Engineer: The target is DNA-directed RNA polymerase subunit Rpo11 from Aciduliprofundum: MKEMEFKVISKEKNEMVLEVINADRTLLIPLVEELNRDEMVEVATYHYDHPYLENPTLKIKVKSGKPQAAIKRAAKKLEKLFEELEKNFEKAIKSPK

The starting antibody Fv has a heavy chain (HC) and a light chain (LC), each numbered sequentially: VH: EVQLQQSGPVLVKPGASVKISCKASGYNKNSGFIHWVRQSNGKSLEWIGRIHLQYAYPSYKHNFKDKASLTVDKSSSTAYMELHSLTSEDSAVYYCARLNVLYWGQGTTLTVSS VL: QAVVTQESALTTSPGETVTLTCRSSTGAITTNNRANWVQEKPDHLFTGLIAGTSYRLPGVPARFSGSLIGDKAALTITGAQTEDEAIYFCALRYSVYVVFGGGTKLTVL

A model of the two together, with the target as the first chain:
Amino acid sequence: MKEMEFKVISKEKNEMVLEVINADRTLLIPLVEELNRDEMVEVATYHYDHPYLENPTLKIKVKSGKPQAAIKRAAKKLEKLFEELEKNFEKAIKSPK
Amino acid sequence: EVQLQQSGPVLVKPGASVKISCKASGYNKNSGFIHWVRQSNGKSLEWIGRIHLQYAYPSYKHNFKDKASLTVDKSSSTAYMELHSLTSEDSAVYYCARLNVLYWGQGTTLTVSS
Amino acid sequence: QAVVTQESALTTSPGETVTLTCRSSTGAITTNNRANWVQEKPDHLFTGLIAGTSYRLPGVPARFSGSLIGDKAALTITGAQTEDEAIYFCALRYSVYVVFGGGTKLTVL
Repeated sequence: MKEMEFKVISKEKNEMVLEVINADRTLLIPLVEELNRDEMVEVATYHYDHPYLENPTLKIKVKSGKPQAAIKRAAKKLEKLFEELEKNFEKAIKSPK
Repeated sequence: EVQLQQSGPVLVKPGASVKISCKASGYNKNSGFIHWVRQSNGKSLEWIGRIHLQYAYPSYKHNFKDKASLTVDKSSSTAYMELHSLTSEDSAVYYCARLNVLYWGQGTTLTVSS
Repeated sequence: QAVVTQESALTTSPGETVTLTCRSSTGAITTNNRANWVQEKPDHLFTGLIAGTSYRLPGVPARFSGSLIGDKAALTITGAQTEDEAIYFCALRYSVYVVFGGGTKLTVL
């Protein structure tokens, strides 16, 4: 099984476009949402030219800083979200009554 | 619906360079990747590389990195492959293809003759 | 590195069901390999049939279907017709790279 992979297809001062290989929408959608919540991000979008024939592309444009730094911040926020989800599940199963 | 029109057949001598064109038309003609494939000896297919029509950032199979150069003209929705330092072993039919090698151009026959 | 293997030739008859297979040297084929099936007919006419393992392209006859069977990708022709005599290639995606199988020549007698 191949993990989700990113390949740069455009890189400019404040903008990066990536092909998302082995895309998983359950990860891509939250990542884009977290990117758009970032104060330094002007816009983040993903696009499918064709759902069955092409991989999606991810476009990130920032107001300042670097697009790759914004991606890292969004990924860290998602990591924390899933850590909290794990903790909340553990609490629930310890209190079976 | 997707159509690819390639340039005509080419006959050249060893050592030459040649540039093959591939014009996309139809819906989404300015989006996605153009893939390049060659067919030698009438059977085997080799993927050469790809280039995005909008962003012009190529990827190559390792053994074609020094043989092929991929470019695009965004205004005409035309992709180009330049082949360098040709030998008789490069004689083949060269295809462009879209949508992950599902929609094919008509092919360009390249003959390298000493 | 990756080698994609197909039967070199298969023979069938009109009305019969025939299955062509595609195997990866790297292991079991998954949907991530985006197995594509392409038909080659005389004078280098290439026509896409199946994309992403099982998606039949518009205009492709319903007798063509794609699937995963065990570790392999498969193209099944249910009720073969004489015009289906052709060479069939599978193509597998590995990251940005595409690797073609050697092609299966289908004869319909």

Where do they meet?

Analyst: On the target's strands, I9 lies against HC F33, H52, Y55 and Y57, while E19 forms salt bridges with HC R50 and LC R93. In a target loop, D49 hydrogen-bonds to HC S31, and L53 meets nonpolar side chains from both antibody chains. All structures and binding effects here are computed, and only experiments could confirm them.

Engineer: What do HC Y57N and LC V96I do?

Analyst: Computed binding goes up, making this variant the incumbent. The smaller asparagine keeps target I9 but gives up V8, and isoleucine rests on target K7 as valine does. The HC G32 backbone also gains a hydrogen bond to target D49. Neither substitution can be credited alone.

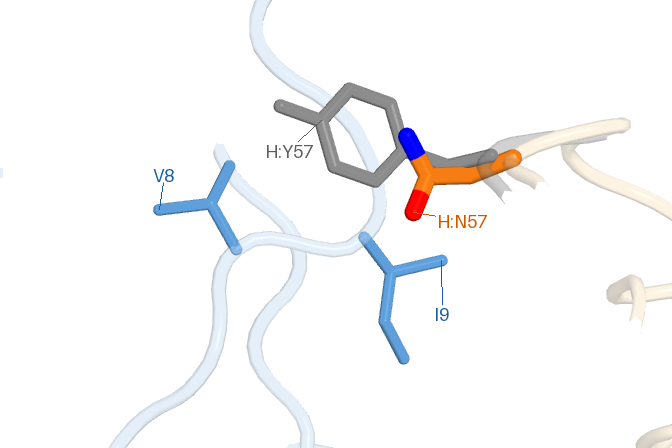
HC Y57N beside target V8 and I9, with the old side chain gray, the new one orange and target residues blue. The close-ups each come from a single predicted structure, whose polar contacts are dashed; only those that persist from model to model count as bonds in the text.

Engineer: And HC S31G and N57P with LC Y55D?

Analyst: Predicted affinity is far lower, and no reliable bound structure emerges. Glycine removes the hydroxyl that bonds to target D49, proline constrains the backbone near target I9, and aspartate replaces a ring lying against target H50, Y52 and L53. Any of these could contribute.

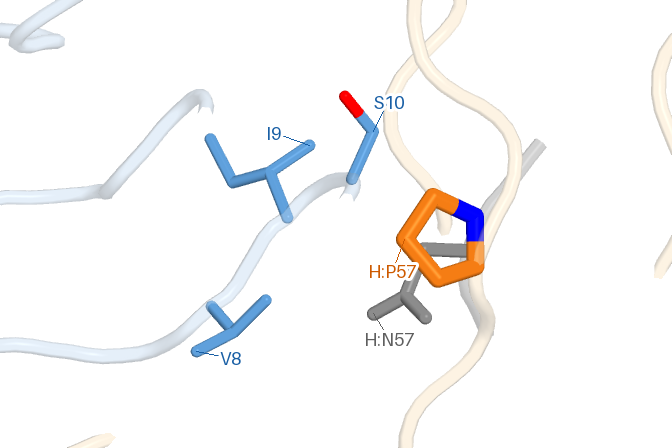
HC N57P with target V8, I9 and S10.

Engineer: What about HC N100T with LC G52D?

Analyst: Predicted binding is essentially unchanged, so the incumbent stays. HC 100 trades a backbone hydrogen bond to target E54 for a bond to the target L53 backbone, and LC 52 still only grazes target Y52. LC R34 gains a bond to target N55, perhaps offsetting the lost HC G32 bond and LC R93 salt bridge.

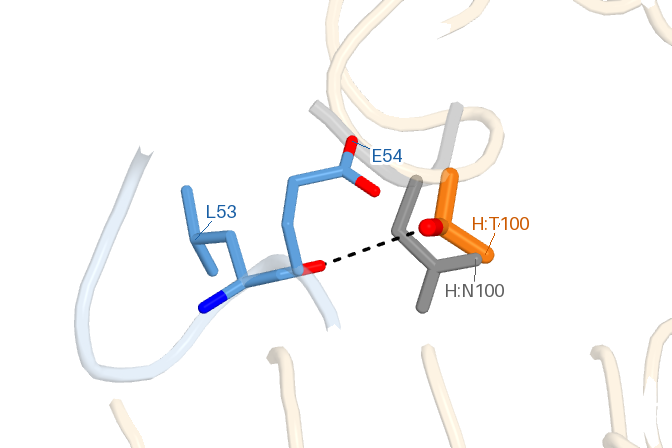
HC N100T with target L53 and E54.

Engineer: How do HC H52V and Y103I fare?

Analyst: Computed binding goes down sharply, with no dependable placement of the antibody. In the incumbent, the histidine presses against target I9, while the tyrosine only brushes target L53. Valine may be too short to cover I9, but the effects are not separated.

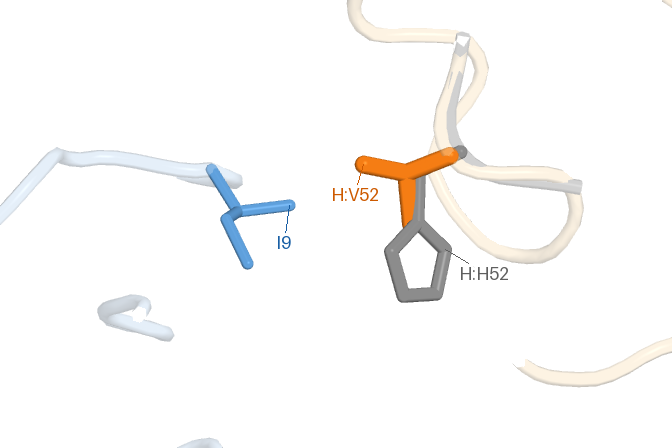
HC H52V with target I9.

Engineer: What follows from LC N32D, Y55R and S95T?

Analyst: Predicted binding is reduced. Aspartate keeps target N22 and adds a bond to the K2 backbone, but arginine holds only target Y52, dropping H50 and L53. Threonine loses serine's hydrogen bond to target E5, possibly because its extra methyl misorients the hydroxyl.

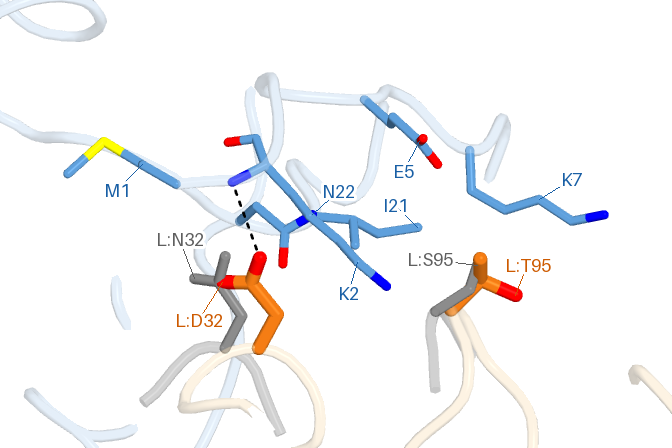
LC N32D and S95T near target K2, E5, I21 and N22.

Engineer: And LC L57Y with LC S95E?

Analyst: The pair is predicted to impair binding. Tyrosine keeps leucine's contact with target L53. Glutamate reaches target I21 but replaces the hydrogen bond to E5 with a nearby like charge, making repulsion a plausible cause.

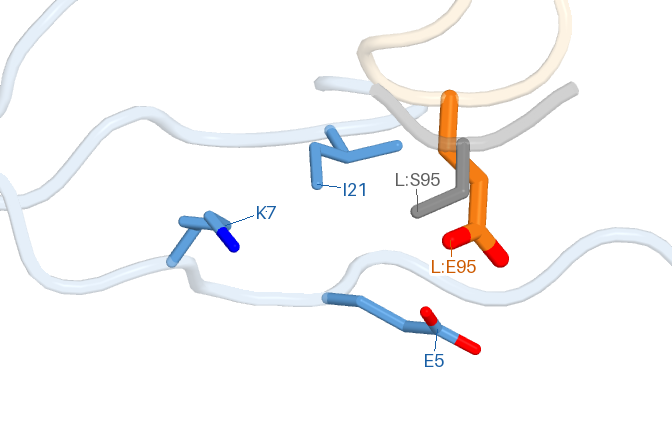
LC S95E with target E5, K7 and I21.

Engineer: What of HC G32R and N57I with LC Y55D?

Analyst: Predicted affinity is lower. Arginine retains the backbone bond to target D49, and isoleucine adds a backbone bond to target I9 and contact with S10. Aspartate bonds to target Y52 but leaves H50 and L53. Packing by HC L99, LC N32 and LC L57 also diminishes, so no single cause stands out.

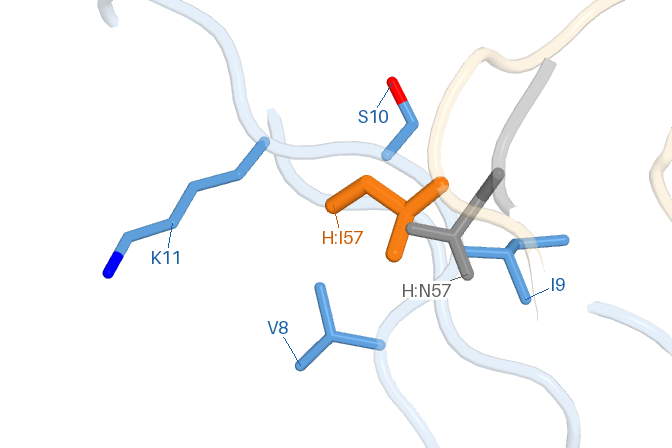
HC N57I with target V8, I9, S10 and K11.

Engineer: How about HC G32H with LC Y55I?

Analyst: Computed binding goes down. Histidine loses glycine's backbone bond to target D49, and isoleucine reaches target Y52 but not H50 or L53. LC L57 also leaves L53 and the LC R93 salt bridge breaks, so the cost may be spread out.

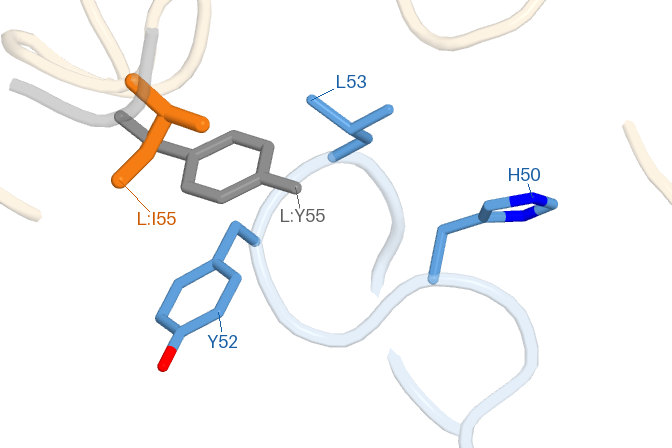
LC Y55I with target H50, Y52 and L53.

Engineer: What happens with HC R50A, Y55N and L99H?

Analyst: Predicted binding is greatly reduced, and the complex has no trustworthy arrangement. The variant removes a positive partner for target E19, a ring covering target I9, S10 and V17, and a leucine against target L53 and E54. Charge pairing and nonpolar burial probably both suffer.

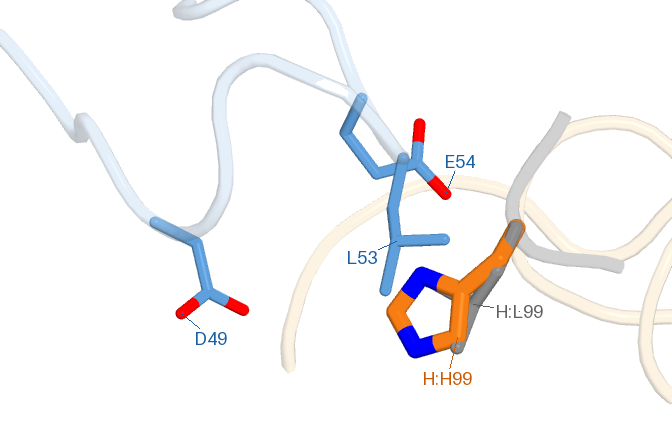
HC L99H with target D49, L53 and E54.

Engineer: And HC L102M alone?

Analyst: Predicted affinity is higher, and methionine joins the incumbent. The contacts do not explain why: it only skims target L53, where leucine packs, and LC L57 loses its contact there too.

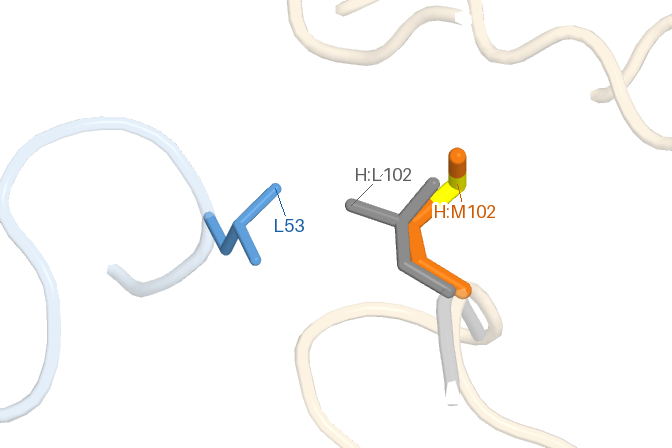
HC L102M with target L53.

Engineer: What does HC F33Q do?

Analyst: It is predicted to impair binding. Phenylalanine lies across target I9 and E19, whereas glutamine leaves I9 and scarcely reaches E19 or E54. The LC R93 salt bridge also goes. This lone substitution suggests that a broad nonpolar ring suits the strand surface better than a flexible amide.

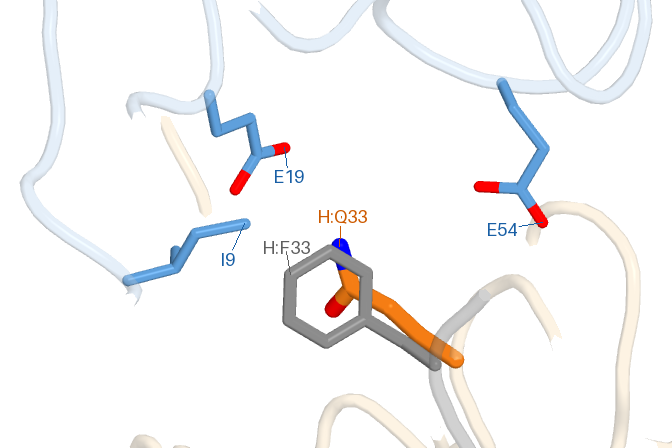
HC F33Q with target I9, E19 and E54.

Engineer: How about HC S31A with LC R34H and S95E?

Analyst: Computed binding goes down steeply. Alanine cannot make serine's hydrogen bond to target D49, histidine loses arginine's bond to the target Y52 backbone, and glutamate again puts negative charge beside target E5. Lost bonds and repulsion may compound each other.

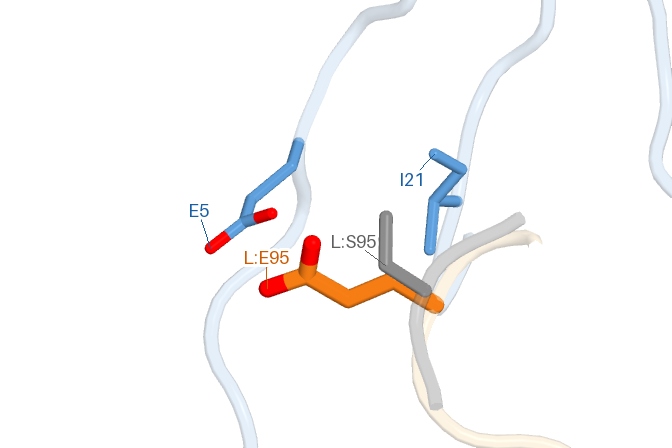
LC S95E with target E5 and I21.

Engineer: And HC K29A, I34L and V101L?

Analyst: Predicted binding is improved, and all three enter the incumbent. None of these positions touches the target consistently, before or after, so the effect may come through loop shape. HC Y27 gains packing with target H50, and HC N100 with target L53, although HC L99 leaves target E54 and LC R93 loses its salt bridge.

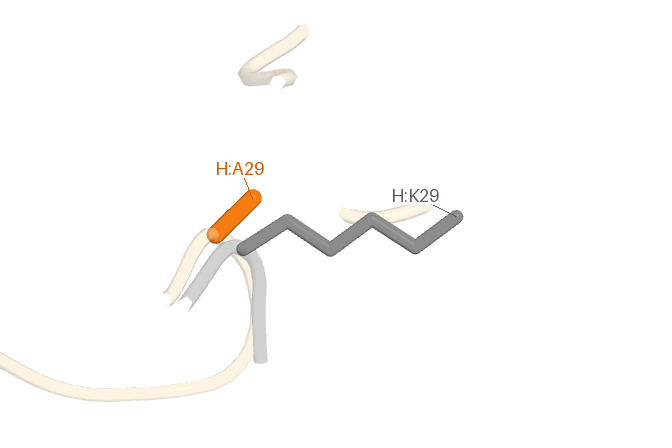
HC K29A, with no target residue close enough to draw.

Engineer: What about HC F33R and Y55L with LC R93Y?

Analyst: Predicted affinity is much lower. Arginine forms salt bridges with target E19 and E54 but abandons I9. Leucine loses tyrosine's coverage of target I9 and S10 and hardly reaches V17, while LC 93 has no stable contact either way. HC Y27 and N28 also lose bonds to the target D49 backbone. The new charge pairs apparently cannot compensate.

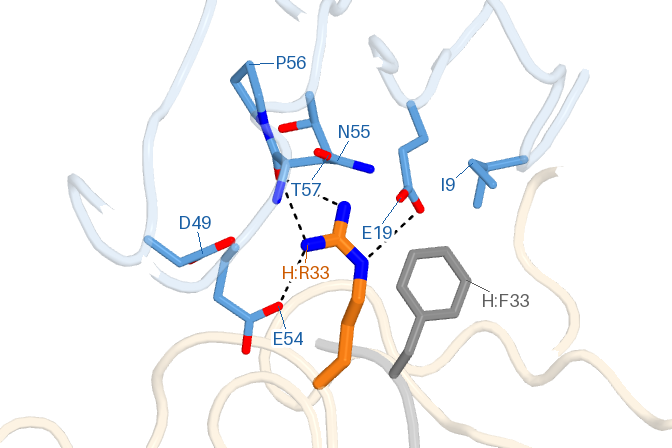
HC F33R near target I9, E19, E54 and N55.

Engineer: How do HC N28Y, S31D and F33S fare?

Analyst: They are predicted to impair binding severely. Tyrosine trades asparagine's bonds to target D49 for contact with H50. Aspartate bonds to target H50 but sets a like charge beside D49. Serine gains a backbone bond to target E54 yet loses the ring's packing on I9 and E19. Both patches are disturbed, which may explain the size of the drop.

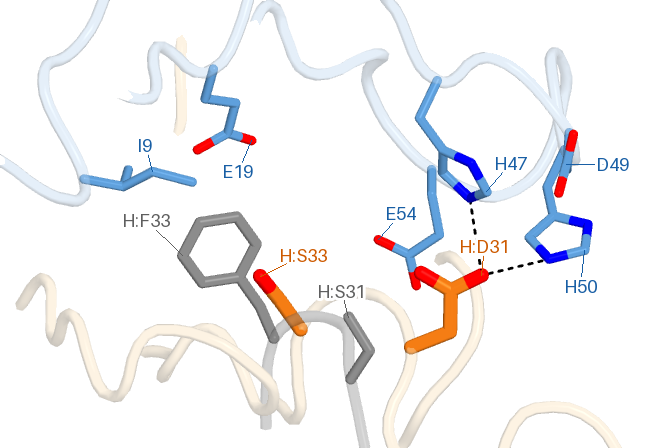
HC S31D and F33S near target I9, E19, D49, H50 and E54.

Engineer: And LC Y55Q alone?

Analyst: Computed binding stays about level, and the incumbent keeps tyrosine. Glutamine holds target Y52 while releasing L53. The ring seems dispensable in this background, which cautions against blaming LC 55 for the earlier combined losses.

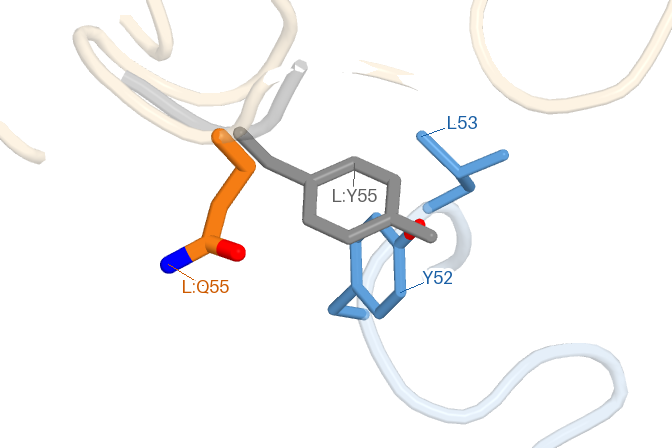
LC Y55Q with target Y52 and L53.

Engineer: What do HC Y27V and N57Y give?

Analyst: Predicted binding is reduced. The restored tyrosine at HC 57 regains target V8 alongside I9, but valine loses both the bond to the target D49 backbone and the packing on H50. HC N28 and S31 also lose bonds to target D49. That disruption may matter, though the reversion could contribute too.

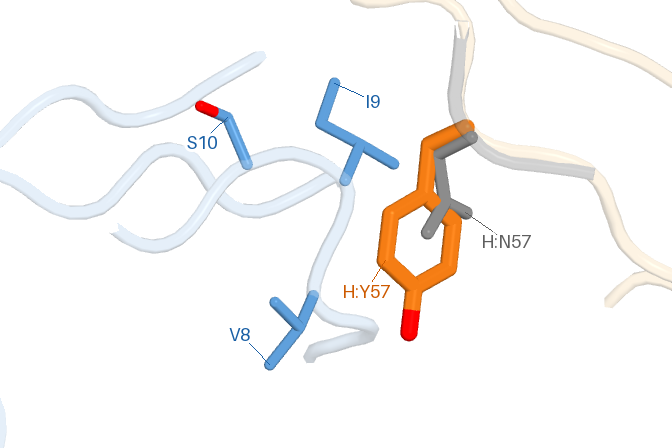
HC N57Y with target V8, I9 and S10.

Engineer: Which design comes out best overall?

Analyst: The incumbent carrying HC K29A, I34L, Y57N, V101L and L102M with LC V96I. Its predicted affinity is far higher than the starting design's, and its interface is confidently modelled: VH: EVQLQQSGPVLVKPGASVKISCKASGYNANSGFLHWVRQSNGKSLEWIGRIHLQYANPSYKHNFKDKASLTVDKSSSTAYMELHSLTSEDSAVYYCARLNLMYWGQGTTLTVSS VL: QAVVTQESALTTSPGETVTLTCRSSTGAITTNNRANWVQEKPDHLFTGLIAGTSYRLPGVPARFSGSLIGDKAALTITGAQTEDEAIYFCALRYSIYVVFGGGTKLTVL

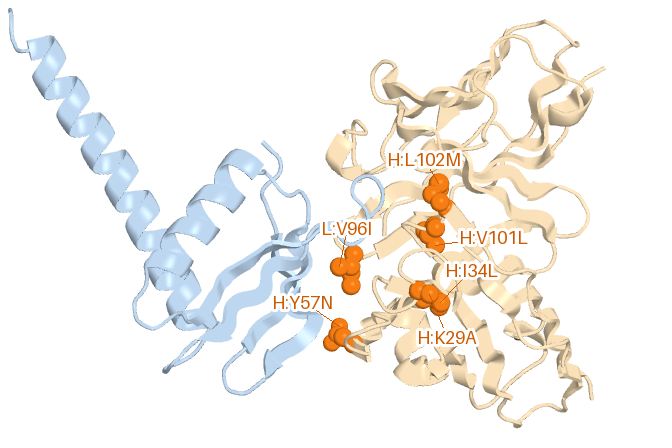
The final complex, with the target pale blue, the binder pale orange and side chains that differ from the start as orange spheres.

Engineer: So what does this target want from a binder?

Analyst: The predictions favor rings at HC 33, 52 and 55 around target I9, and a positive HC R50 against target E19. Of these, only HC F33 is supported by a lone substitution. Target D49 appears to suit neutral hydrogen-bond donors at HC 27, 28 and 31, and target E5 a small hydroxyl at LC 95. Target L53 takes nonpolar packing from HC L99 and a bond to its backbone from LC R34, while LC 55 accepts tyrosine or glutamine against target Y52.

They also favor methionine at HC 102 and, as a group, the substitutions at HC 29, 34 and 101 that lack steady target contact. They disfavor variants that uncover target I9 or place acidic side chains beside target E5 or D49, even when new polar contacts appear elsewhere.